Recognition of a bacterial HEPN domain protein by a helical minibinder

The target is a bacterial protein containing a HEPN domain. Its binding site combines helices and adjoining loops, with a patch of aliphatic and aromatic side chains bordered by charged residues, several of them basic. The binder is a 78-residue miniprotein that meets this site mainly through its first and third helices. All structures and binding effects described here are predicted by computation, and none has been measured.

Target sequence: MDREEYERWLAQAKHTLASAERDAEEGDYDWASFKAQQAGEYALKGLLRGLGQAAHGHSLKRLLSVLEGTGVAIPPELLESAQELDIHYVPARYPDAYPEGSPFEFYNAKRAREALEAARRILTWVEDAWRAL

Starting binder sequence: SSLEELRRHIYRMGERIIADYEREHGRTPTQEEALAFQLKKGVERKAEFLDGEENVSPEQREDLRSIFYIFLDVAYGQ

The two are predicted to dock like this:
């Protein structure tokens, strides 16, 4: 168990989520949703690194698959949150995937709030999983 | 105009990867085969743009892998 690695990554996750919440308050809904996905990524990487596992990539769904392979049970609701958040990685990193319009046109306050809620669920779950070790 | 439209577009990108593989190999890929196939093509395209494979950083490779993984995850219905 590497508590120092876990704590570093989790601190970054919480910092990123706070930044996402400020972006949502400022009406930057696309950036808030992307940062929500990144906060989830950092939290999951923190848990994997704390368990001494390799933690590569940006897909929350893939990181959960790696974590499941270590014997950690993954709730179906968490998988749903991860897939939804992963959707938000694409517009920020691959805007050419859209046939028309700019990615920010698909976002609003409701979408950003849902992304923030999903990220909070992942962070809370990660903290609970770590405490149970 | 919605998360459904975004998800549908990502689905189509994954379907395109699968179709390209089928055109080239004559059979339906597994998700892992499709990912490896598309990642190789994506790195080759990035390398041409950057004037060499050595100029494609590990971070750029992982970014491509994550994007293609997401496309295929949606397309395979997981």

In the starting complex, binder Leu6 and Ile10 on helix 1 lie against target Ile87 and its neighbours. From helix 3, binder Ile67, Ile70 and Phe71 together cover target Tyr89, Val90 and Tyr94. Around this nonpolar centre, binder Asp63 pairs with target Arg93, and binder Asp73 with target Lys61. Each mutant is made from the running best and compared with it, beginning with this design.

Mutating binder Asp63 to Glu, in helix 3, gives stronger predicted binding. The aspartate makes a hydrogen bond to target Tyr89 and a salt bridge to target Arg93. Glutamate keeps these and, being a methylene longer, also rests against both residues. The extra reach may let it fit more closely in this setting without giving up the charge pair. This mutant becomes the running best.

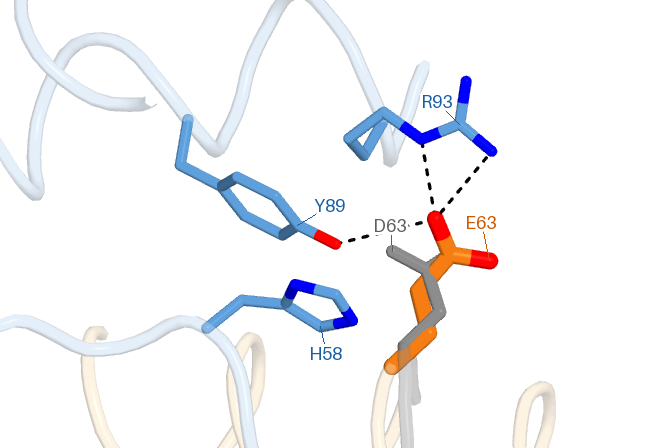
Binder Asp63 to Glu beside target His58, Tyr89 and Arg93, with the old side chain in gray, the new one in orange and target residues in blue. Each close-up shows one of several predicted models, with close polar atoms joined by dashes; the discussion ignores those that don't recur across predictions.

With binder Leu35 changed to Val, in helix 2, predicted binding is essentially unchanged. The leucine only grazes target Arg62, and the shorter valine has no lasting contact with the target. So marginal an interaction appears to contribute little, and Leu35 is retained.

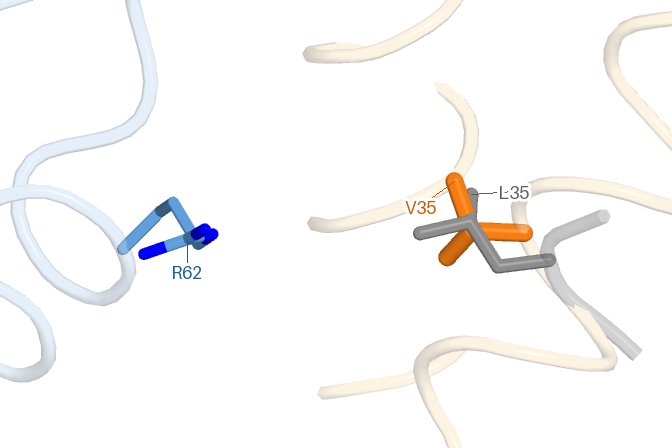
Binder Leu35 to Val, shown with target Arg62.

The mutation of binder Ser66 to Leu, in helix 3, makes predicted binding much weaker. Serine sits against target His58, in a loop, and forms a hydrogen bond with its backbone. The leucine mutant cannot be placed on the target with confidence, so its contacts are unknown. Leucine has no hydroxyl and is considerably larger, and it probably cannot be accommodated so near the target's main chain.

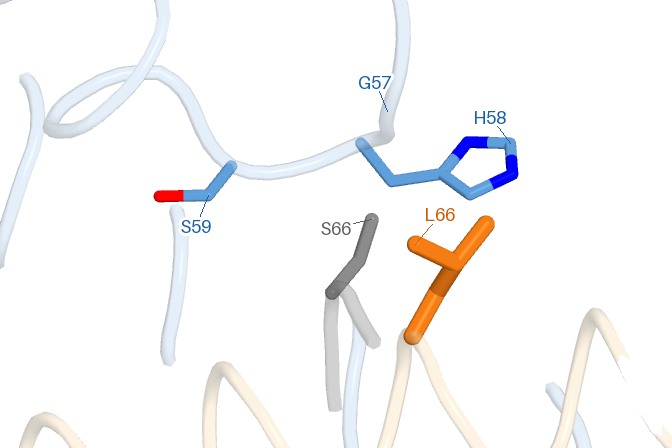
Binder Ser66 to Leu next to target Gly57, His58 and Ser59.

A turn further along helix 3, changing binder Ile70 to His yields a far poorer predicted binder. Isoleucine occupies the middle of the interface, touching target Ser59, Asp86, Tyr89 and Val90. No reliable bound arrangement emerges with histidine. A flat, polar imidazole is presumably a poor substitute for a branched hydrocarbon in this enclosed position.

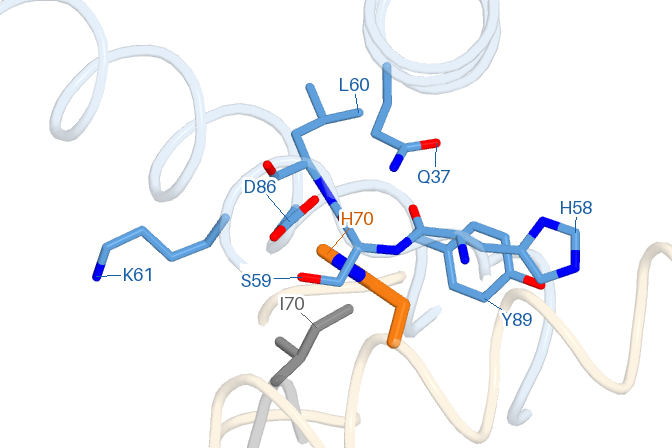
Binder Ile70 to His, overlaid on the earlier design's pose, among target residues including Ser59, Asp86 and Tyr89.

A double mutant in helix 1, binder Arg7 to Gln and His9 to Asp, ranks far worse. In the running best, Arg7 hydrogen-bonds to target Gln83, while His9 bonds to the backbone of target Ala97 and lies along target Ala97, Tyr98 and Pro99. The mutant's position on the target is uncertain. Shorter side chains may fail to reach these partners, and the new carboxylate may be unwelcome near target Asp96, but the loss cannot be assigned to either mutation alone.

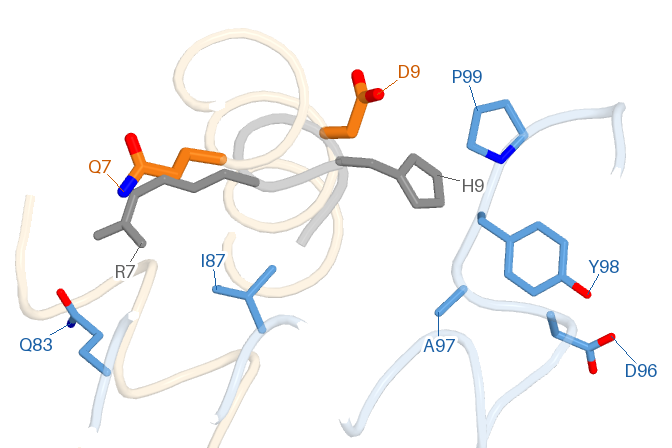
Binder Arg7 to Gln and His9 to Asp, overlaid on the earlier design's pose, with target Gln83, Ile87 and Asp96 through Pro99.

When binder Ile70 is mutated to Leu, predicted binding is sharply reduced. The defined fit against target Ser59, Asp86, Tyr89 and Val90 gives way to a complex too uncertain to interpret. Leucine matches isoleucine in size and is similarly hydrophobic, but it branches one carbon further from the backbone. The result suggests that this part of the target selects for shape as well as nonpolar character.

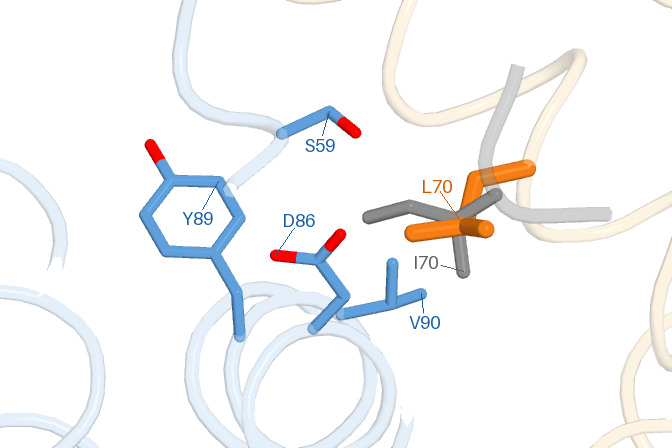
Binder Ile70 to Leu amid target Ser59, Asp86, Tyr89 and Val90.

For binder Ser66 to Glu, the predicted effect is strongly negative. Glutamate still hydrogen-bonds to the backbone of target His58, and it adds contact with target Gly57 and a salt bridge to target Arg62. However, the whole binder shifts. Binder Val74 comes to touch target Ile87, while packing is lost between binder His9 and target Pro99, binder Ile10 and target Ile87, and binder Glu63 and target Arg93. Room for the longer side chain seems to come at the expense of the fit elsewhere.

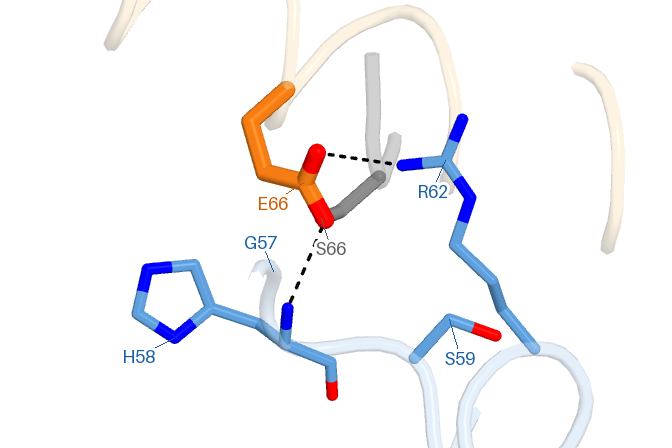
Binder Ser66 to Glu with target Gly57, His58, Ser59 and Arg62.

Changing binder Ser66 to Asp, the shorter acid, also gives much weaker predicted binding. Aspartate keeps a hydrogen bond to the backbone of target His58 and pairs with target Arg62, while its packing moves from His58 to target Gly57 and Ser59. These contacts do not by themselves explain the loss. Taken with leucine and glutamate, the result suggests that the loop suits a small, neutral side chain, for which an added salt bridge is no replacement.

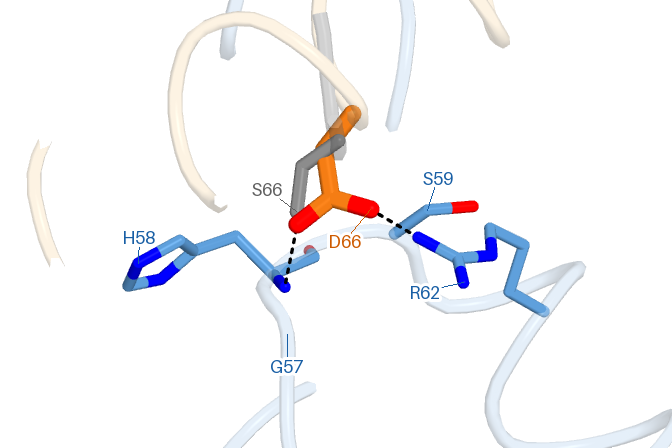
Binder Ser66 to Asp with target Gly57, His58, Ser59 and Arg62.

Combining binder His9 to Ala with Ile70 to Leu produces a much poorer predicted binder. The mutations remove the ring that lies along target Ala97 to Pro99 and reshape the side chain facing target Tyr89 and Val90, and no dependable complex is obtained. Since Ile70 to Leu is very damaging alone, this mutant says little about alanine at position 9. The running best still carries only Asp63 to Glu.

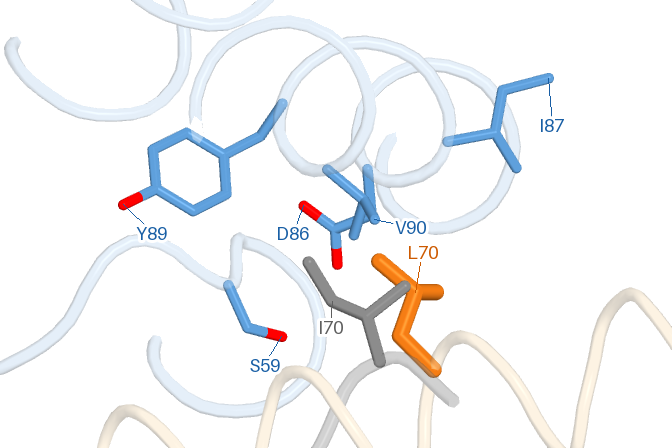
The binder Ile70 to Leu mutation of the double mutant, with target Ser59, Asp86, Ile87, Tyr89 and Val90.

With binder Phe71 mutated to Ile, in helix 3, predicted binding is improved. Phenylalanine touches target Val90, Tyr94 and Ala97, whereas isoleucine keeps only Val90 and Tyr94. Elsewhere, binder Glu5 now meets target Phe106, binder Phe68 meets target Tyr94, and binder Asp73 replaces binder Tyr69 in packing against target Lys61. A plausible reading is that the smaller side chain still covers the hydrophobic patch while letting the helices settle more favorably around it. The mutation joins Glu63 in the running best.

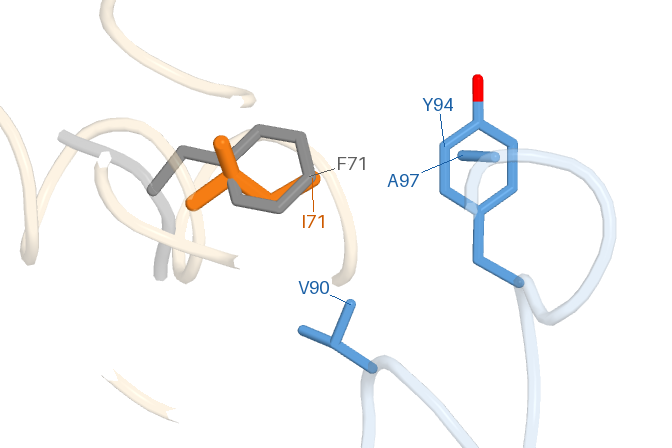
Binder Phe71 to Ile facing target Val90, Tyr94 and Ala97.

In helix 1, the mutant with binder Leu6 changed to Asp ranks worse. Leucine lies against target Ile87, Pro91 and Tyr98. Aspartate holds on to Ile87 alone among these and forms a salt bridge with target Arg111. Binder Leu3 gains contact with target Ile87, but binder Glu5 loses target Phe106. The new ion pair apparently does not repay the lost hydrophobic packing, and Leu6 stays.

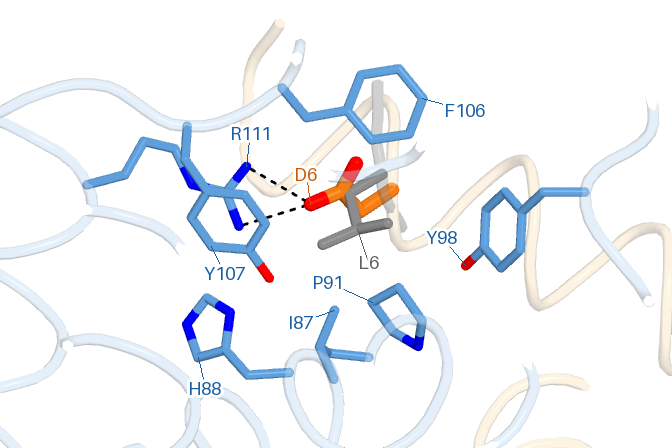
Binder Leu6 to Asp among target residues including Ile87, Pro91, Tyr98, Phe106 and Arg111.

The predicted effect of binder Glu44 to Ala, in helix 2, is about neutral. Neither side chain makes a persistent contact with the target, so removing the charge has no evident interaction to disturb. The mutation is not carried forward.

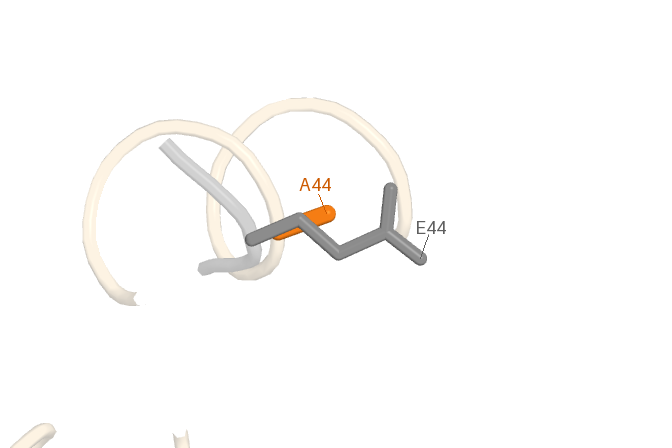
Binder Glu44 to Ala, with no target residue near enough to be drawn.

Mutating binder Ile70 to Arg greatly reduces predicted binding. Target Asp86, one of the isoleucine's neighbours, could in principle pair with arginine, but the mutant finds no well-defined binding mode. A long, charged side chain is probably hard to bury beside target Tyr89 and Val90. As with histidine and leucine, the likely requirement is the particular shape of isoleucine.

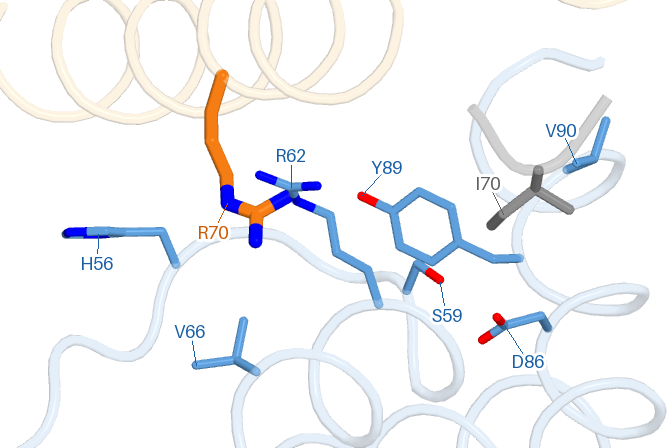
Binder Ile70 to Arg, overlaid on the earlier design's pose, with target residues including Ser59, Arg62, Asp86, Tyr89 and Val90.

For binder Ile10 to Asp, in helix 1, predicted binding is far weaker. The isoleucine covers target Ile87 and Val90, and without it the binder has no trustworthy placement. A carboxylate here would have to shed water against hydrocarbon side chains that offer no hydrogen bonds in return, which is a likely source of the penalty.

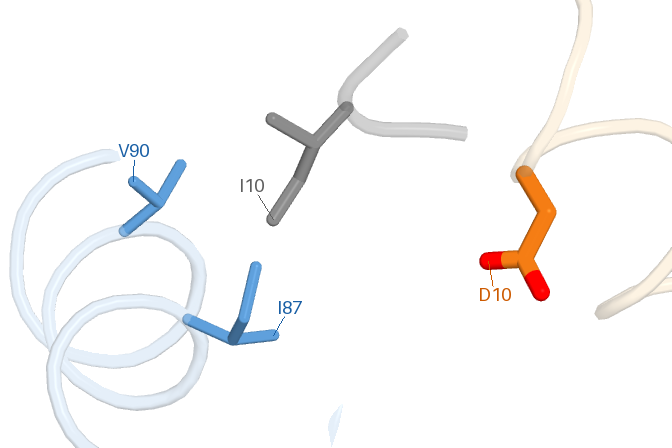
Binder Ile10 to Asp, overlaid on the earlier design's pose, beside target Ile87 and Val90.

Together, binder Phe49 to Lys in helix 2 and Arg65 to Asp in helix 3 make a better predicted binder. Neither original residue engages the target consistently. In the mutant, Lys49 forms a salt bridge with target Asp96, and Asp65 forms one with target Arg62. Binder Glu62 also gains packing against target His56 and a hydrogen bond to the backbone of target Gly57. Matching charges at the rim appears to extend the interface without sacrificing its centre, although the share of each mutation is unknown. Both enter the running best.

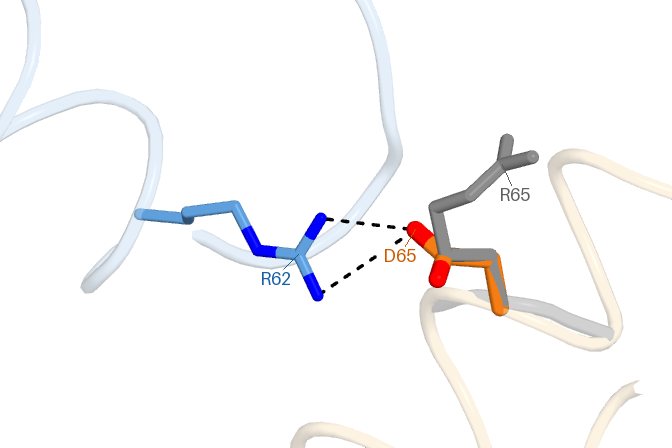
The binder Arg65 to Asp mutation of the double mutant, with target Arg62.

Returning binder Glu63 to Asp now leaves predicted binding about the same. Aspartate gives up the packing against target Tyr89 and Arg93 but preserves the hydrogen bond and the salt bridge. The earlier advantage of glutamate thus seems to depend on context, perhaps mattering less once other parts of the interface have changed. Glu63 is kept.

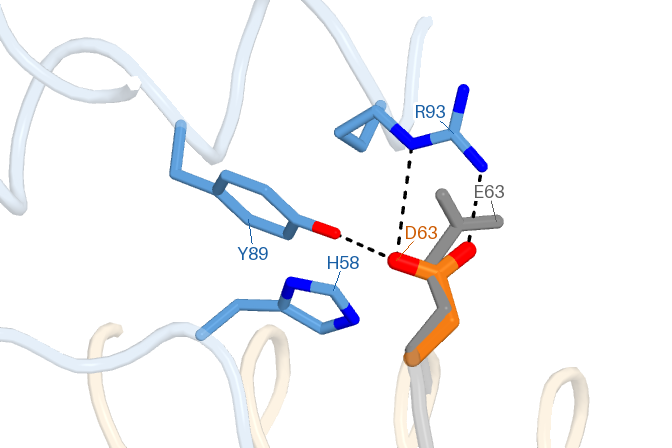
Binder Glu63 to Asp beside target His58, Tyr89 and Arg93.

The mutant carrying binder His9 to Ala and Glu63 to Asp ranks roughly level with the running best. By this stage His9 rests against target Pro99 and Phe106, and alanine retains the Pro99 contact. Asp63 again keeps its polar bonds to target Tyr89 and Arg93. Because Glu63 to Asp is about neutral alone, the histidine ring appears dispensable in this background. Neither mutation is adopted.

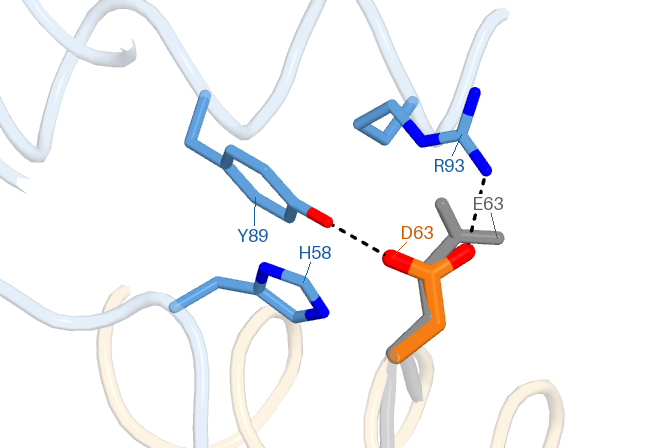
The binder Glu63 to Asp mutation of the double mutant, with target His58, Tyr89 and Arg93.

When binder Glu63 to Arg is paired with Asp65 to Glu, the predicted effect is negative. Arg63 still lies against target Tyr89 and Arg93, but it loses the hydrogen bond and salt bridge and brings a positive charge close to Arg93. Glu65 maintains the pairing with target Arg62, while binder His9 loses contact with target Pro99. The charge reversal at position 63 is a plausible cause, though neither mutation is examined alone. The running best stays as it is.

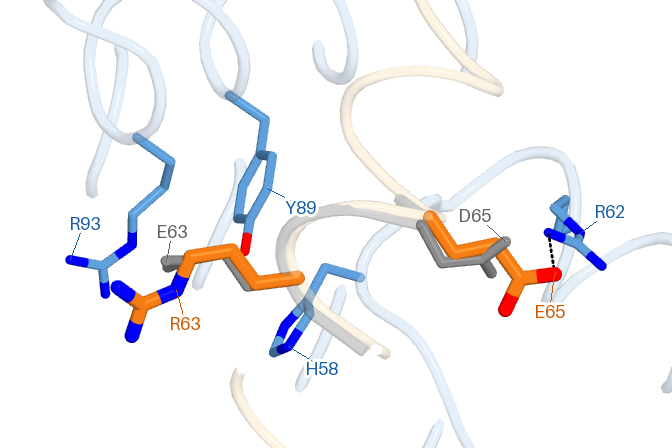
Binder Glu63 to Arg and Asp65 to Glu with target His58, Arg62, Tyr89 and Arg93.

The best design of the series carries Phe49 to Lys, Asp63 to Glu, Arg65 to Asp and Phe71 to Ile. It is a far better predicted binder than the starting design, and its interface is modelled with confidence.

Final binder sequence: SSLEELRRHIYRMGERIIADYEREHGRTPTQEEALAFQLKKGVERKAEKLDGEENVSPEQREELDSIFYIILDVAYGQ

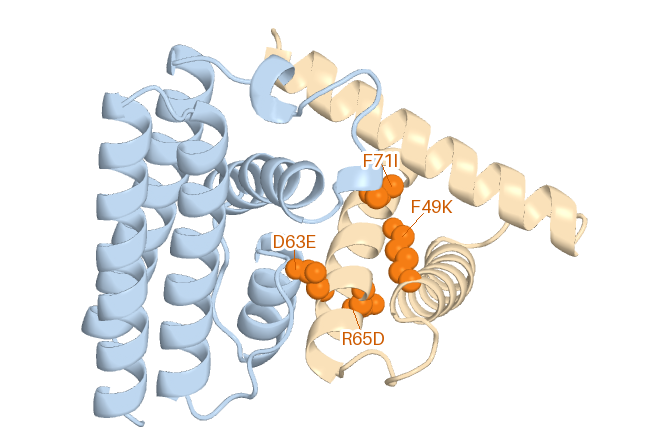
The whole final complex, with the target in pale blue, the binder in pale orange and the side chains that differ from the start as orange spheres.

Against this target, the predictions favor a closely fitted hydrophobic centre. Binder Leu6 and Ile10 cover the surface around target Ile87, Val90 and Pro91, while binder Ile67, Ile70 and Ile71 cover target Tyr89, Val90 and Tyr94. Binder position 70 favors isoleucine even over leucine, and position 71 favors it over phenylalanine. At binder position 66, the preference is for a small serine that can hydrogen-bond to the backbone of target His58.

At the rim, the predictions favor complementary charges: an acid of either length at binder position 63 for target Arg93 and Tyr89, and the combination of binder Lys49 and Asp65 for target Asp96 and Arg62. Binder Asp73 pairs with target Lys61, though like binder Ile67 it is never varied. Binder positions 35 and 44 tolerate the changes tried, as position 9 tolerates alanine in the final background. The changes to avoid are acids at binder positions 6 and 10, larger side chains at 66, a different shape or polarity at 70, and probably a positive charge at 63. New salt bridges accompany stronger predicted binding where they add to the existing interface, and weaker predicted binding where they replace a side chain that already fits.